# Mutating an antibody Fv against a WGR domain-containing protein

The target is a WGR domain-containing protein from Thiotrichaceae, possibly just one domain of it: MIKIWINKKTRRHYTAHFQEDLLGDLILVQSWGSLDSGVGRIQKRLMQNKREGFLAVEAISRTRKKHKYTLINKEAKSGQ

The starting binder is an antibody Fv: VH: EVQLVESGGGLIQPGGSLRLSCVVSGFTVSDYHVSWIRQAPGKGLEWVSVIGPDGTTRYADSVKGRFTISRDSSQNTLYLQMNSLRAEDTAVYYCARLNYRSSAWGQGTLVTVSS VL: DIQMTQSPSPLSASVGDRVTITCQASQDISDDLNWYQQKPGKAPKLLIHDASSLQAGVPSRFSGSGSGTDFTFTISSLQPEDIATYYCQQSYSNKYTFGGGTKVEIK

Co-folded model of the target and the binder:
Amino acid sequence: MIKIWINKKTRRHYTAHFQEDLLGDLILVQSWGSLDSGVGRIQKRLMQNKREGFLAVEAISRTRKKHKYTLINKEAKSGQ
Amino acid sequence: EVQLVESGGGLIQPGGSLRLSCVVSGFTVSDYHVSWIRQAPGKGLEWVSVIGPDGTTRYADSVKGRFTISRDSSQNTLYLQMNSLRAEDTAVYYCARLNYRSSAWGQGTLVTVSS
Amino acid sequence: DIQMTQSPSPLSASVGDRVTITCQASQDISDDLNWYQQKPGKAPKLLIHDASSLQAGVPSRFSGSGSGTDFTFTISSLQPEDIATYYCQQSYSNKYTFGGGTKVEIK
């Protein structure tokens, strides 16, 4: 799973996806920044379980919509 | 190599207090969810508590208000402070890293609560 | 909290038998269920995660199935080294819980 939000007015992006590390941990990877520069931020959050991960993405989606971001890319689910 | 080693078990009277330690190696204790699980003699496994990377803690109802999970990143050690101990707290206490798709466990330390 | 109910307990079987252990959750937990094996004097060992996925190095005679509230663990042909207590454990909530365990013995 990867989700990408863009605010066209402010020209900013926000992304979220999951990855699994070598120790079997589920990690939510978030990144955001300006579409006009190569400078942004990345945050990694260790999820205790799959349900916590899905709830976190849902909360991100609500926050992005509140801040006028539009979801622009909803690809096939991540393999993990 | 991931290793978890519990210590601090022993014999204590009801109402007493005891602190268990779990020294971990192969990972940083504050980067992962780490748990205490106990097993009364001849009985099943009971999850006791967890602390996550953000410091959030959870407790089983049977120990809430009496037990406190904590950690010290400088010593790479997980702790369980057990207060107001009861006979039913008698068990082998394991520390474990219970990940999404894997687990690593210590050998356990025995706590006996008896008059 | 989510309660996990295992049956049977205990279970006696002969070498070569098909062994089946069931686990029932008190609520829908999707496929967020693990199976552990514990031999006497040792810490539990994870065999199966997400109801049906075998851990690396686990023999193929072990299998798991189910989703929602009803789950099954099977040893297709019991071997002497499989004498152990088996536990289900839900990973759906942040407060994990284990089933009561099923001690498997050779008769």

Numbering runs sequentially along each chain. Binder residues carry VH or VL, and residues without a chain label belong to the target.

The site has an acidic side, where strand residues E20, D21 and D25 lie among L23, G24 and L26. Its other side runs from strand residues L46 and M47 through the Q48–N49 loop into a helix bearing K50, R51 and E52. VH covers the acidic stretch and L46, while VL meets Q48 through R51. All structures and binding effects here are model predictions, and none has been measured.

## VL Y92I

In CDR-L3 of the starting design, VL Y92 lies against R51 and hydrogen-bonds to it. With isoleucine there, predicted affinity falls. The model cannot place the complex reliably, so there are no new contacts to read. Isoleucine lacks the ring and hydroxyl and branches close to the backbone, any of which could matter.

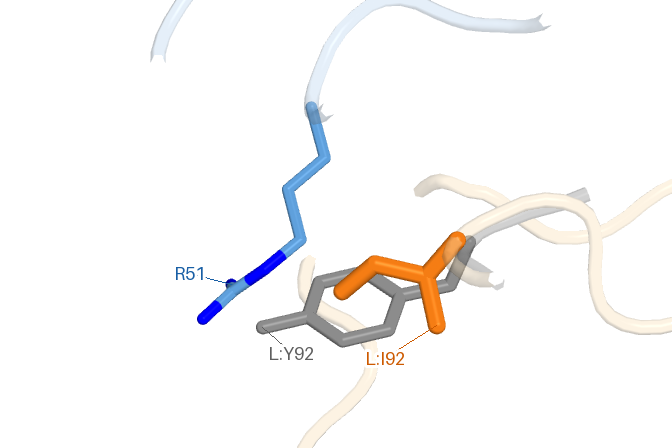
VL Y92I near R51, with the old side chain in gray, the new one in orange and target residues in blue. Only one of the repeated predictions is pictured each time, with dashes for its possible hydrogen bonds; the description keeps to bonds found in a majority of the models.

## VH N99I/VL Y92D

This variant replaces the same tyrosine beside R51, along with VH N99, which hydrogen-bonds to D25 from CDR-H3. The pair is disfavored by the calculation, and no dependable pose emerges. Aspartate could in principle pair with R51, but its effect cannot be separated from that of putting a hydrophobic isoleucine beside D25.

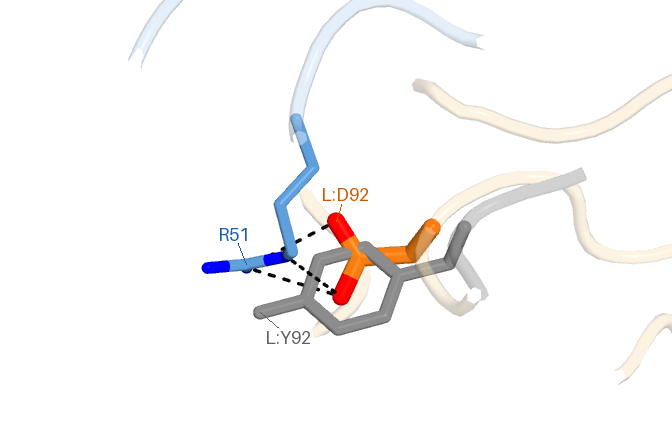
The VL Y92D mutation, shown with R51.

## VL D32Y/D50L

VL D32 in CDR-L1 and VL D50 in CDR-L2 both form salt bridges with K50. Exchanging them for tyrosine and leucine is predicted to impair binding, and the docking becomes uncertain. The likely cost is the loss of negative charge around the lysine, though neither aspartate is tested alone.

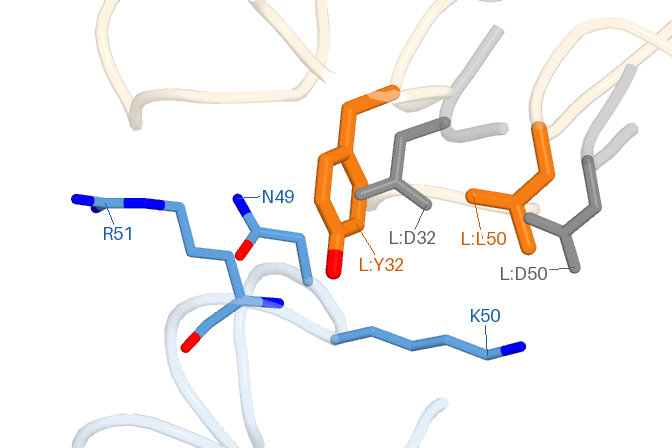
VL D32Y/D50L with N49, K50 and R51.

## VH D31E

VH D31, in CDR-H1, only grazes L46. Lengthening it to glutamate leaves predicted affinity essentially unchanged. The new side chain makes the same marginal contact, as one might expect of a conservative change at the rim.

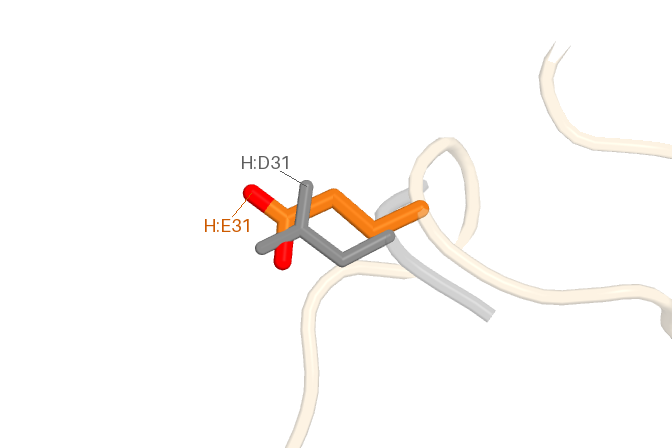
VH D31E, with no target residue near enough to draw.

## VH Y32L

Next along CDR-H1, VH Y32 rests on L23, D25 and L46. The calculation is about indifferent to leucine here, so the starting design remains the running best. Leucine keeps D25 and L46 but leaves L23. Elsewhere, VH N99 gains contact with G24 and VL Y96 stops packing against Q48. The aromatic ring appears dispensable.

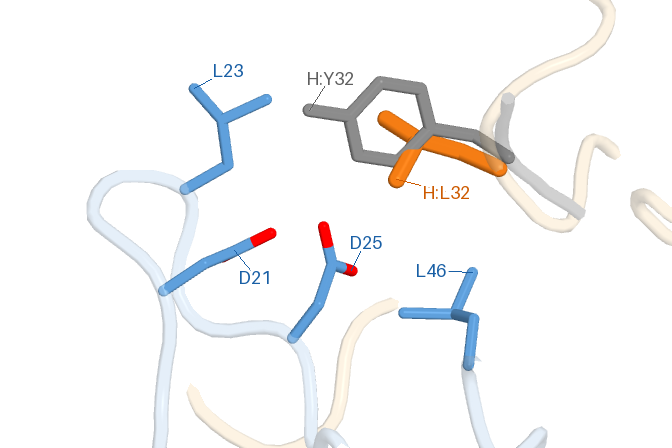
VH Y32L among D21, L23, D25 and L46.

## VH Y100L

VH Y100 extends from CDR-H3 across D25, L26 and K50. When it becomes leucine, predicted affinity rises, and this variant is the new running best.

Leucine keeps the packing on D25 and L26, leaves K50, and hydrogen-bonds to D25 through its backbone. VH N99 now touches L23, and VH R101 gains a main-chain hydrogen bond with that residue. A smaller side chain may let the loop settle closer to the acidic stretch.

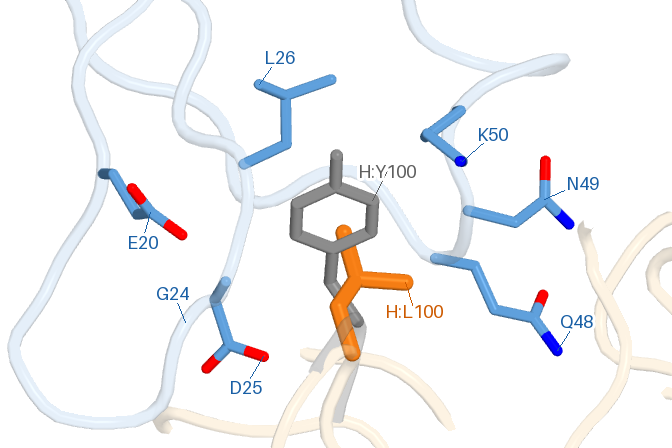
VH Y100L with E20, G24, D25, L26, Q48, N49 and K50.

## VH P53N/R58G

With VH L100 carried forward, this variant alters CDR-H2, where VH P53 sits against L46 and VH R58 brushes Q48. Predicted affinity decreases sharply, and the model finds no convincing binding mode. Trading proline for asparagine and introducing glycine could loosen the loop as well as remove a nonpolar contact, but the blame cannot be divided.

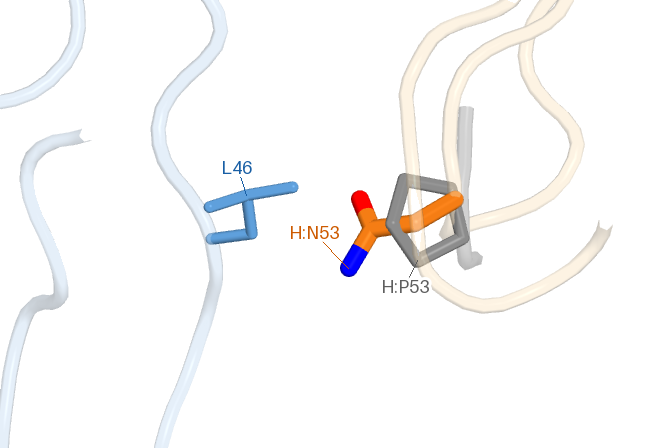
The VH P53N mutation beside L46.

## VL K95P

VL K95 lies in CDR-L3 and has no persistent contact with the target. Proline in its place is expected to hurt binding.

The proline makes no steady contact either, but its neighbors change. VL S93 and VL N94 lose their backbone hydrogen bonds to N49 and Q48, respectively. New hydrogen bonds from VL N94 to Q48 and VL Y96 to N49, plus VH L100 packing on G24, apparently do not compensate. Proline probably distorts a loop that binds through its main chain.

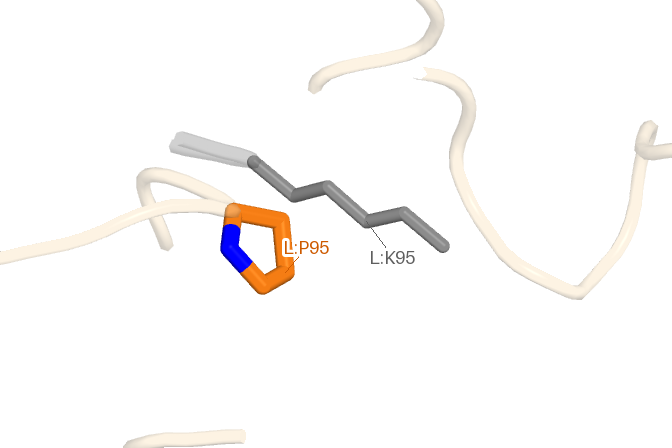
VL K95P, with no target residue within drawing range.

## VH Y32R

In the running best, VH Y32 packs against L23. Arginine at this position is predicted to improve binding and is carried forward.

It preserves the L23 contact and adds salt bridges to D21 and D25. VH R101 also gains packing on E20, while losing its main-chain bond with L23. Since leucine was neutral here in the starting design, the benefit most likely comes from bringing positive charge to the aspartates.

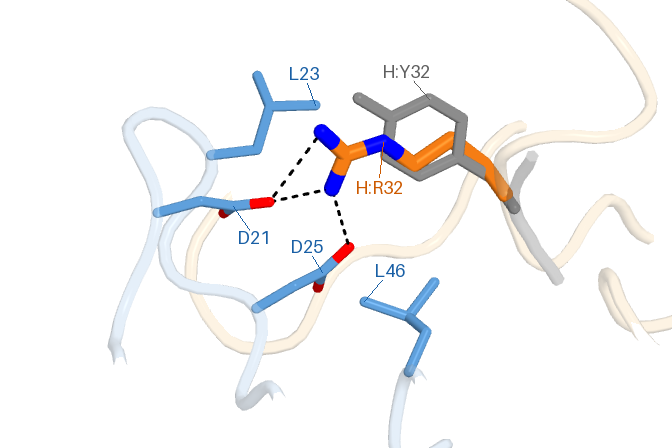
VH Y32R with D21, L23, D25 and L46.

## VH H33R

The adjacent CDR-H1 residue, VH H33, lies against L46 and Q48. An arginine here is strongly disfavored by the calculation. It holds on to Q48 but loses L46, and the backbone bonds from VL S93 and VL N94 to the Q48–N49 loop disappear. A long, charged side chain seems a poor match for this partly hydrophobic surface and may disturb the light chain's seating.

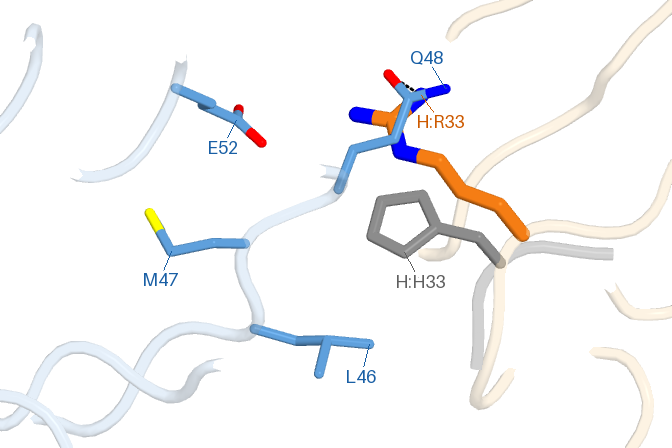
VH H33R with L46, M47, Q48 and E52.

## VH H33F/N99G

This variant changes VH H33, on L46 and Q48, together with VH N99, which contacts L23 and D25 and hydrogen-bonds to the latter. Predicted affinity increases, and both mutations join the running best.

Phenylalanine covers L46 and Q48 and extends to M47, a sensible fit for a nonpolar ring. Glycine is only just in touch with D25, and L23 loses its packing with VH R97 and its backbone bond with VH S102. Better hydrophobic packing or a freer CDR-H3 could explain the gain; neither mutation is tested alone.

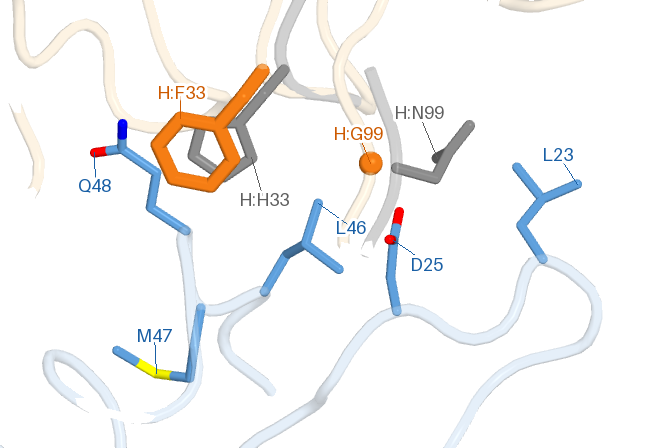
VH H33F/N99G with L23, D25, L46, M47 and Q48.

## VH R101Y

In CDR-H3, VH R101 forms a salt bridge with E20 and leans on G24. Replacing it with tyrosine is predicted to impair binding.

The ring spreads over E20, G24, D25 and L26, its main chain bonds with G24, and VH F27 and VH R97 engage L23. But the salt bridge is gone, as are the VH F33 contact with M47 and the backbone bonds from VH L100 to D25 and VL S93 to N49. Broader packing seems a poor exchange for these interactions.

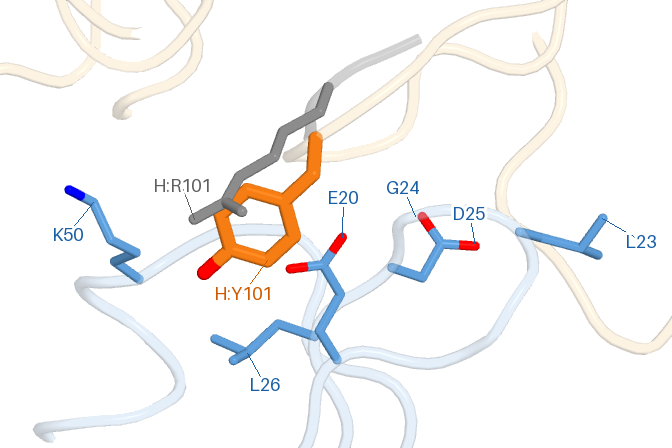
VH R101Y with E20, L23, G24, D25, L26 and K50.

## VL Y92L

VL Y92 now packs against R51 and uses its backbone to hydrogen-bond to N49. With leucine, predicted affinity holds about level, and the running best keeps its tyrosine. Both contacts survive, so the ring and hydroxyl seem unnecessary in this setting. The contrast with isoleucine could reflect side-chain shape or the heavy-chain mutations acquired since.

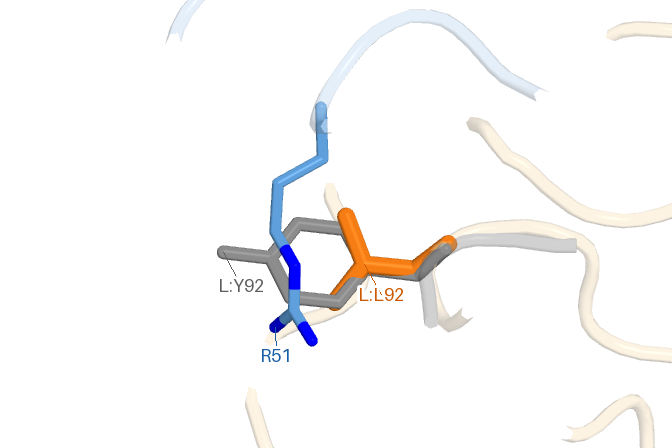
VL Y92L alongside R51.

## VH R32L/F33S

VH R32 pairs with D21 and D25 and touches L23, while VH F33 covers L46, M47 and Q48. On changing them to leucine and serine, predicted affinity falls steeply, with no trustworthy pose. Removing the charge and the nonpolar ring together presumably leaves CDR-H1 little to hold on with, although their separate costs are unknown.

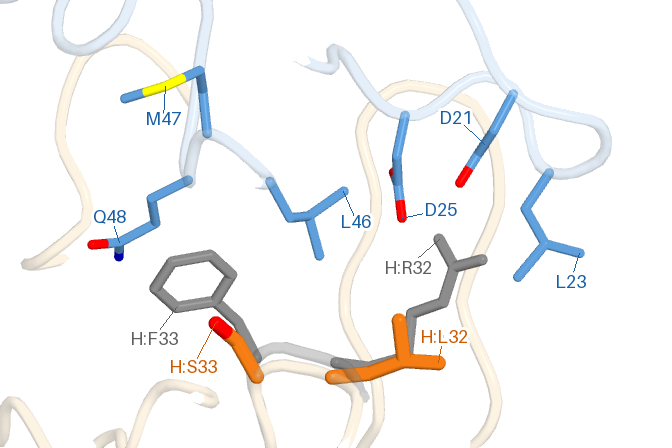
VH R32L/F33S laid onto the earlier design's pose, with D21, L23, D25, L46, M47 and Q48.

## VH R97K

At the base of CDR-H3, VH R97 makes only glancing contact with L23. The swap to lysine is expected to hurt binding.

Lysine nevertheless packs on L23, hydrogen-bonds to its backbone and forms a salt bridge with D25. The loop's other contacts shift: VH L100 trades its backbone bond to D25 for one with G24, and VH R101 comes off G24. That rearrangement may be costly, but the contacts do not clearly explain the result.

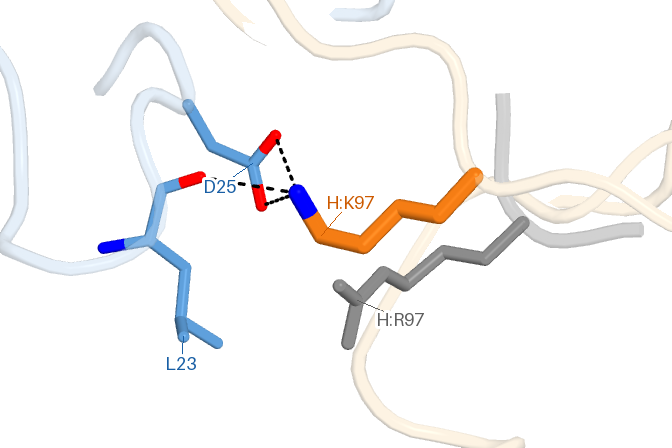
VH R97K with L23 and D25.

## VH L100W

In the running best, VH L100 touches N49 and bonds to D25 through its backbone. Predicted affinity decreases with tryptophan.

The indole reaches E20, D25, L26 and K50, and the backbone bond moves to G24. Although VH F27 and VH R97 gain contacts with L23 and VH R32 with L46, VH P53 leaves L46 and VH R101 leaves G24. The bulky ring probably shifts how the heavy chain sits.

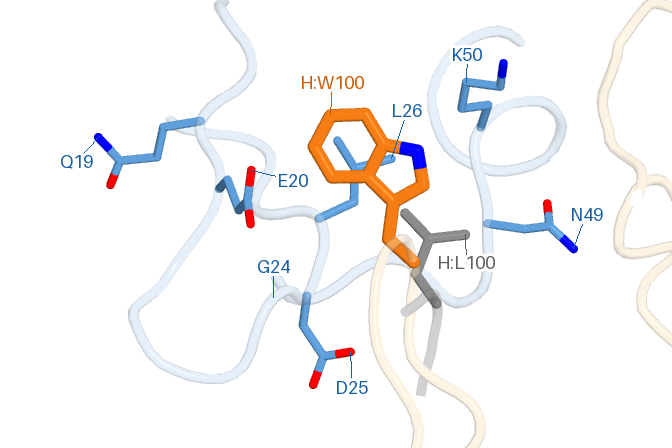
VH L100W with Q19, E20, G24, D25, L26, N49 and K50.

## VH L100F/VL Y92K

Here VH L100, against D25 and N49, changes along with VL Y92, against N49 and R51. The combination is disfavored by the calculation.

Phenylalanine keeps the backbone bond to D25, adds one with G24 and packs on D25, L26 and K50. As with tryptophan, VH P53 and VH R101 lose their packing. The lysine scarcely reaches N49 or R51 and may be repelled by the arginine. Either mutation could account for the loss.

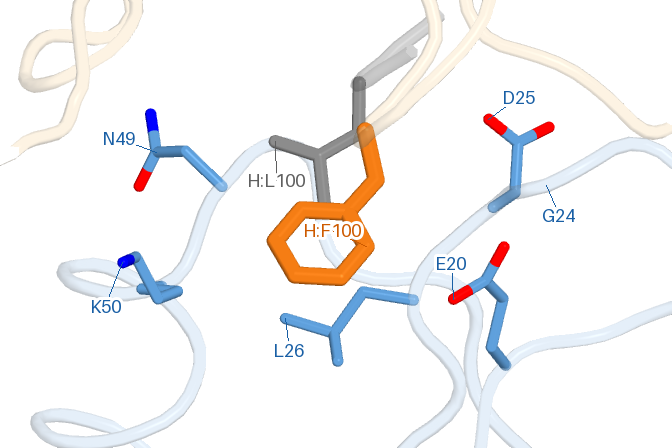
The VH L100F mutation with E20, G24, D25, L26, N49 and K50.

## VH R97E

VH R97, still just skimming L23, becomes glutamate. Predicted affinity falls. The new carboxylate lies near D25, and repulsion probably outweighs the hydrogen bonds gained from the VL S91 backbone to N49 and from VL Y92 to R51. Since lysine is also disfavored, charge alone cannot explain the preference for arginine.

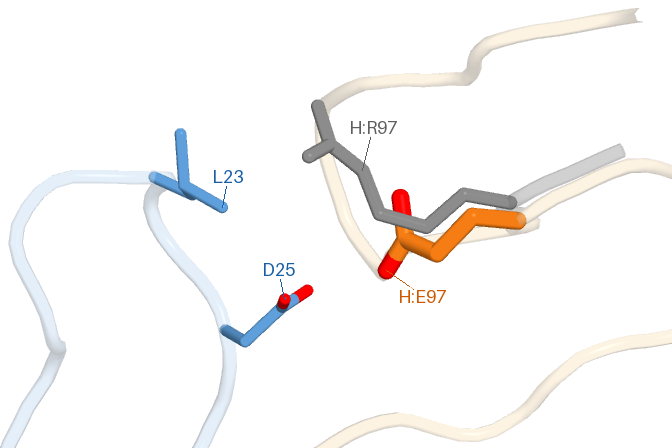
VH R97E with L23 and D25.

## The resulting design

The best design overall carries VH Y32R/H33F/N99G/Y100L with an unchanged VL. Its predicted affinity is far higher than the starting design's, and its interface is modelled with confidence.

Its sequence is: VH: EVQLVESGGGLIQPGGSLRLSCVVSGFTVSDRFVSWIRQAPGKGLEWVSVIGPDGTTRYADSVKGRFTISRDSSQNTLYLQMNSLRAEDTAVYYCARLGLRSSAWGQGTLVTVSS VL: DIQMTQSPSPLSASVGDRVTITCQASQDISDDLNWYQQKPGKAPKLLIHDASSLQAGVPSRFSGSGSGTDFTFTISSLQPEDIATYYCQQSYSNKYTFGGGTKVEIK

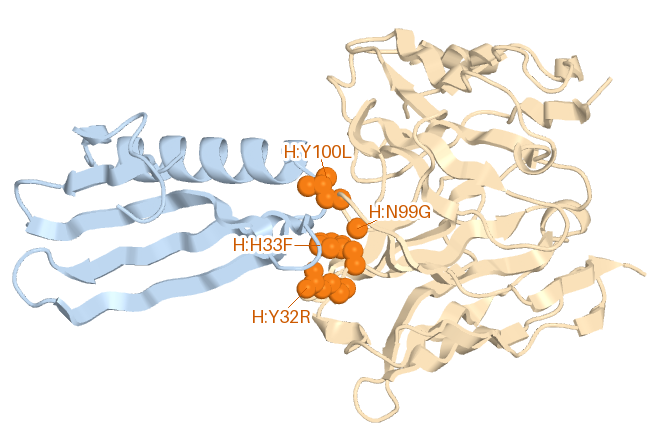
The final complex, with the target in pale blue, the binder in pale orange and the mutated side chains as orange spheres.

## What this target wants

The predictions favor matching charge on both sides of the site. Arginines at VH 32 and VH 101 meet D21, D25 and E20, while VL D31, D32 and D50 surround K50. The L46–Q48 strip appears to suit nonpolar rings, with proline at VH 53 and phenylalanine at VH 33, the latter favored in combination with glycine at VH 99.

Shape matters too. The calculation prefers leucine to large aromatics at VH 100, and arginine to lysine or glutamate at VH 97. VL 92 accepts tyrosine or leucine against R51 in the final background. VL 92–96 should keep a conformation that hydrogen-bonds to Q48 and N49, largely through the main chain.

The predictions argue against arginine at VH 33, proline at VL 95, added negative charge beside D25, and stripping the aspartates from around K50. Extra contacts alone are a poor guide, since several variants gain them while displacing existing ones and lose predicted affinity.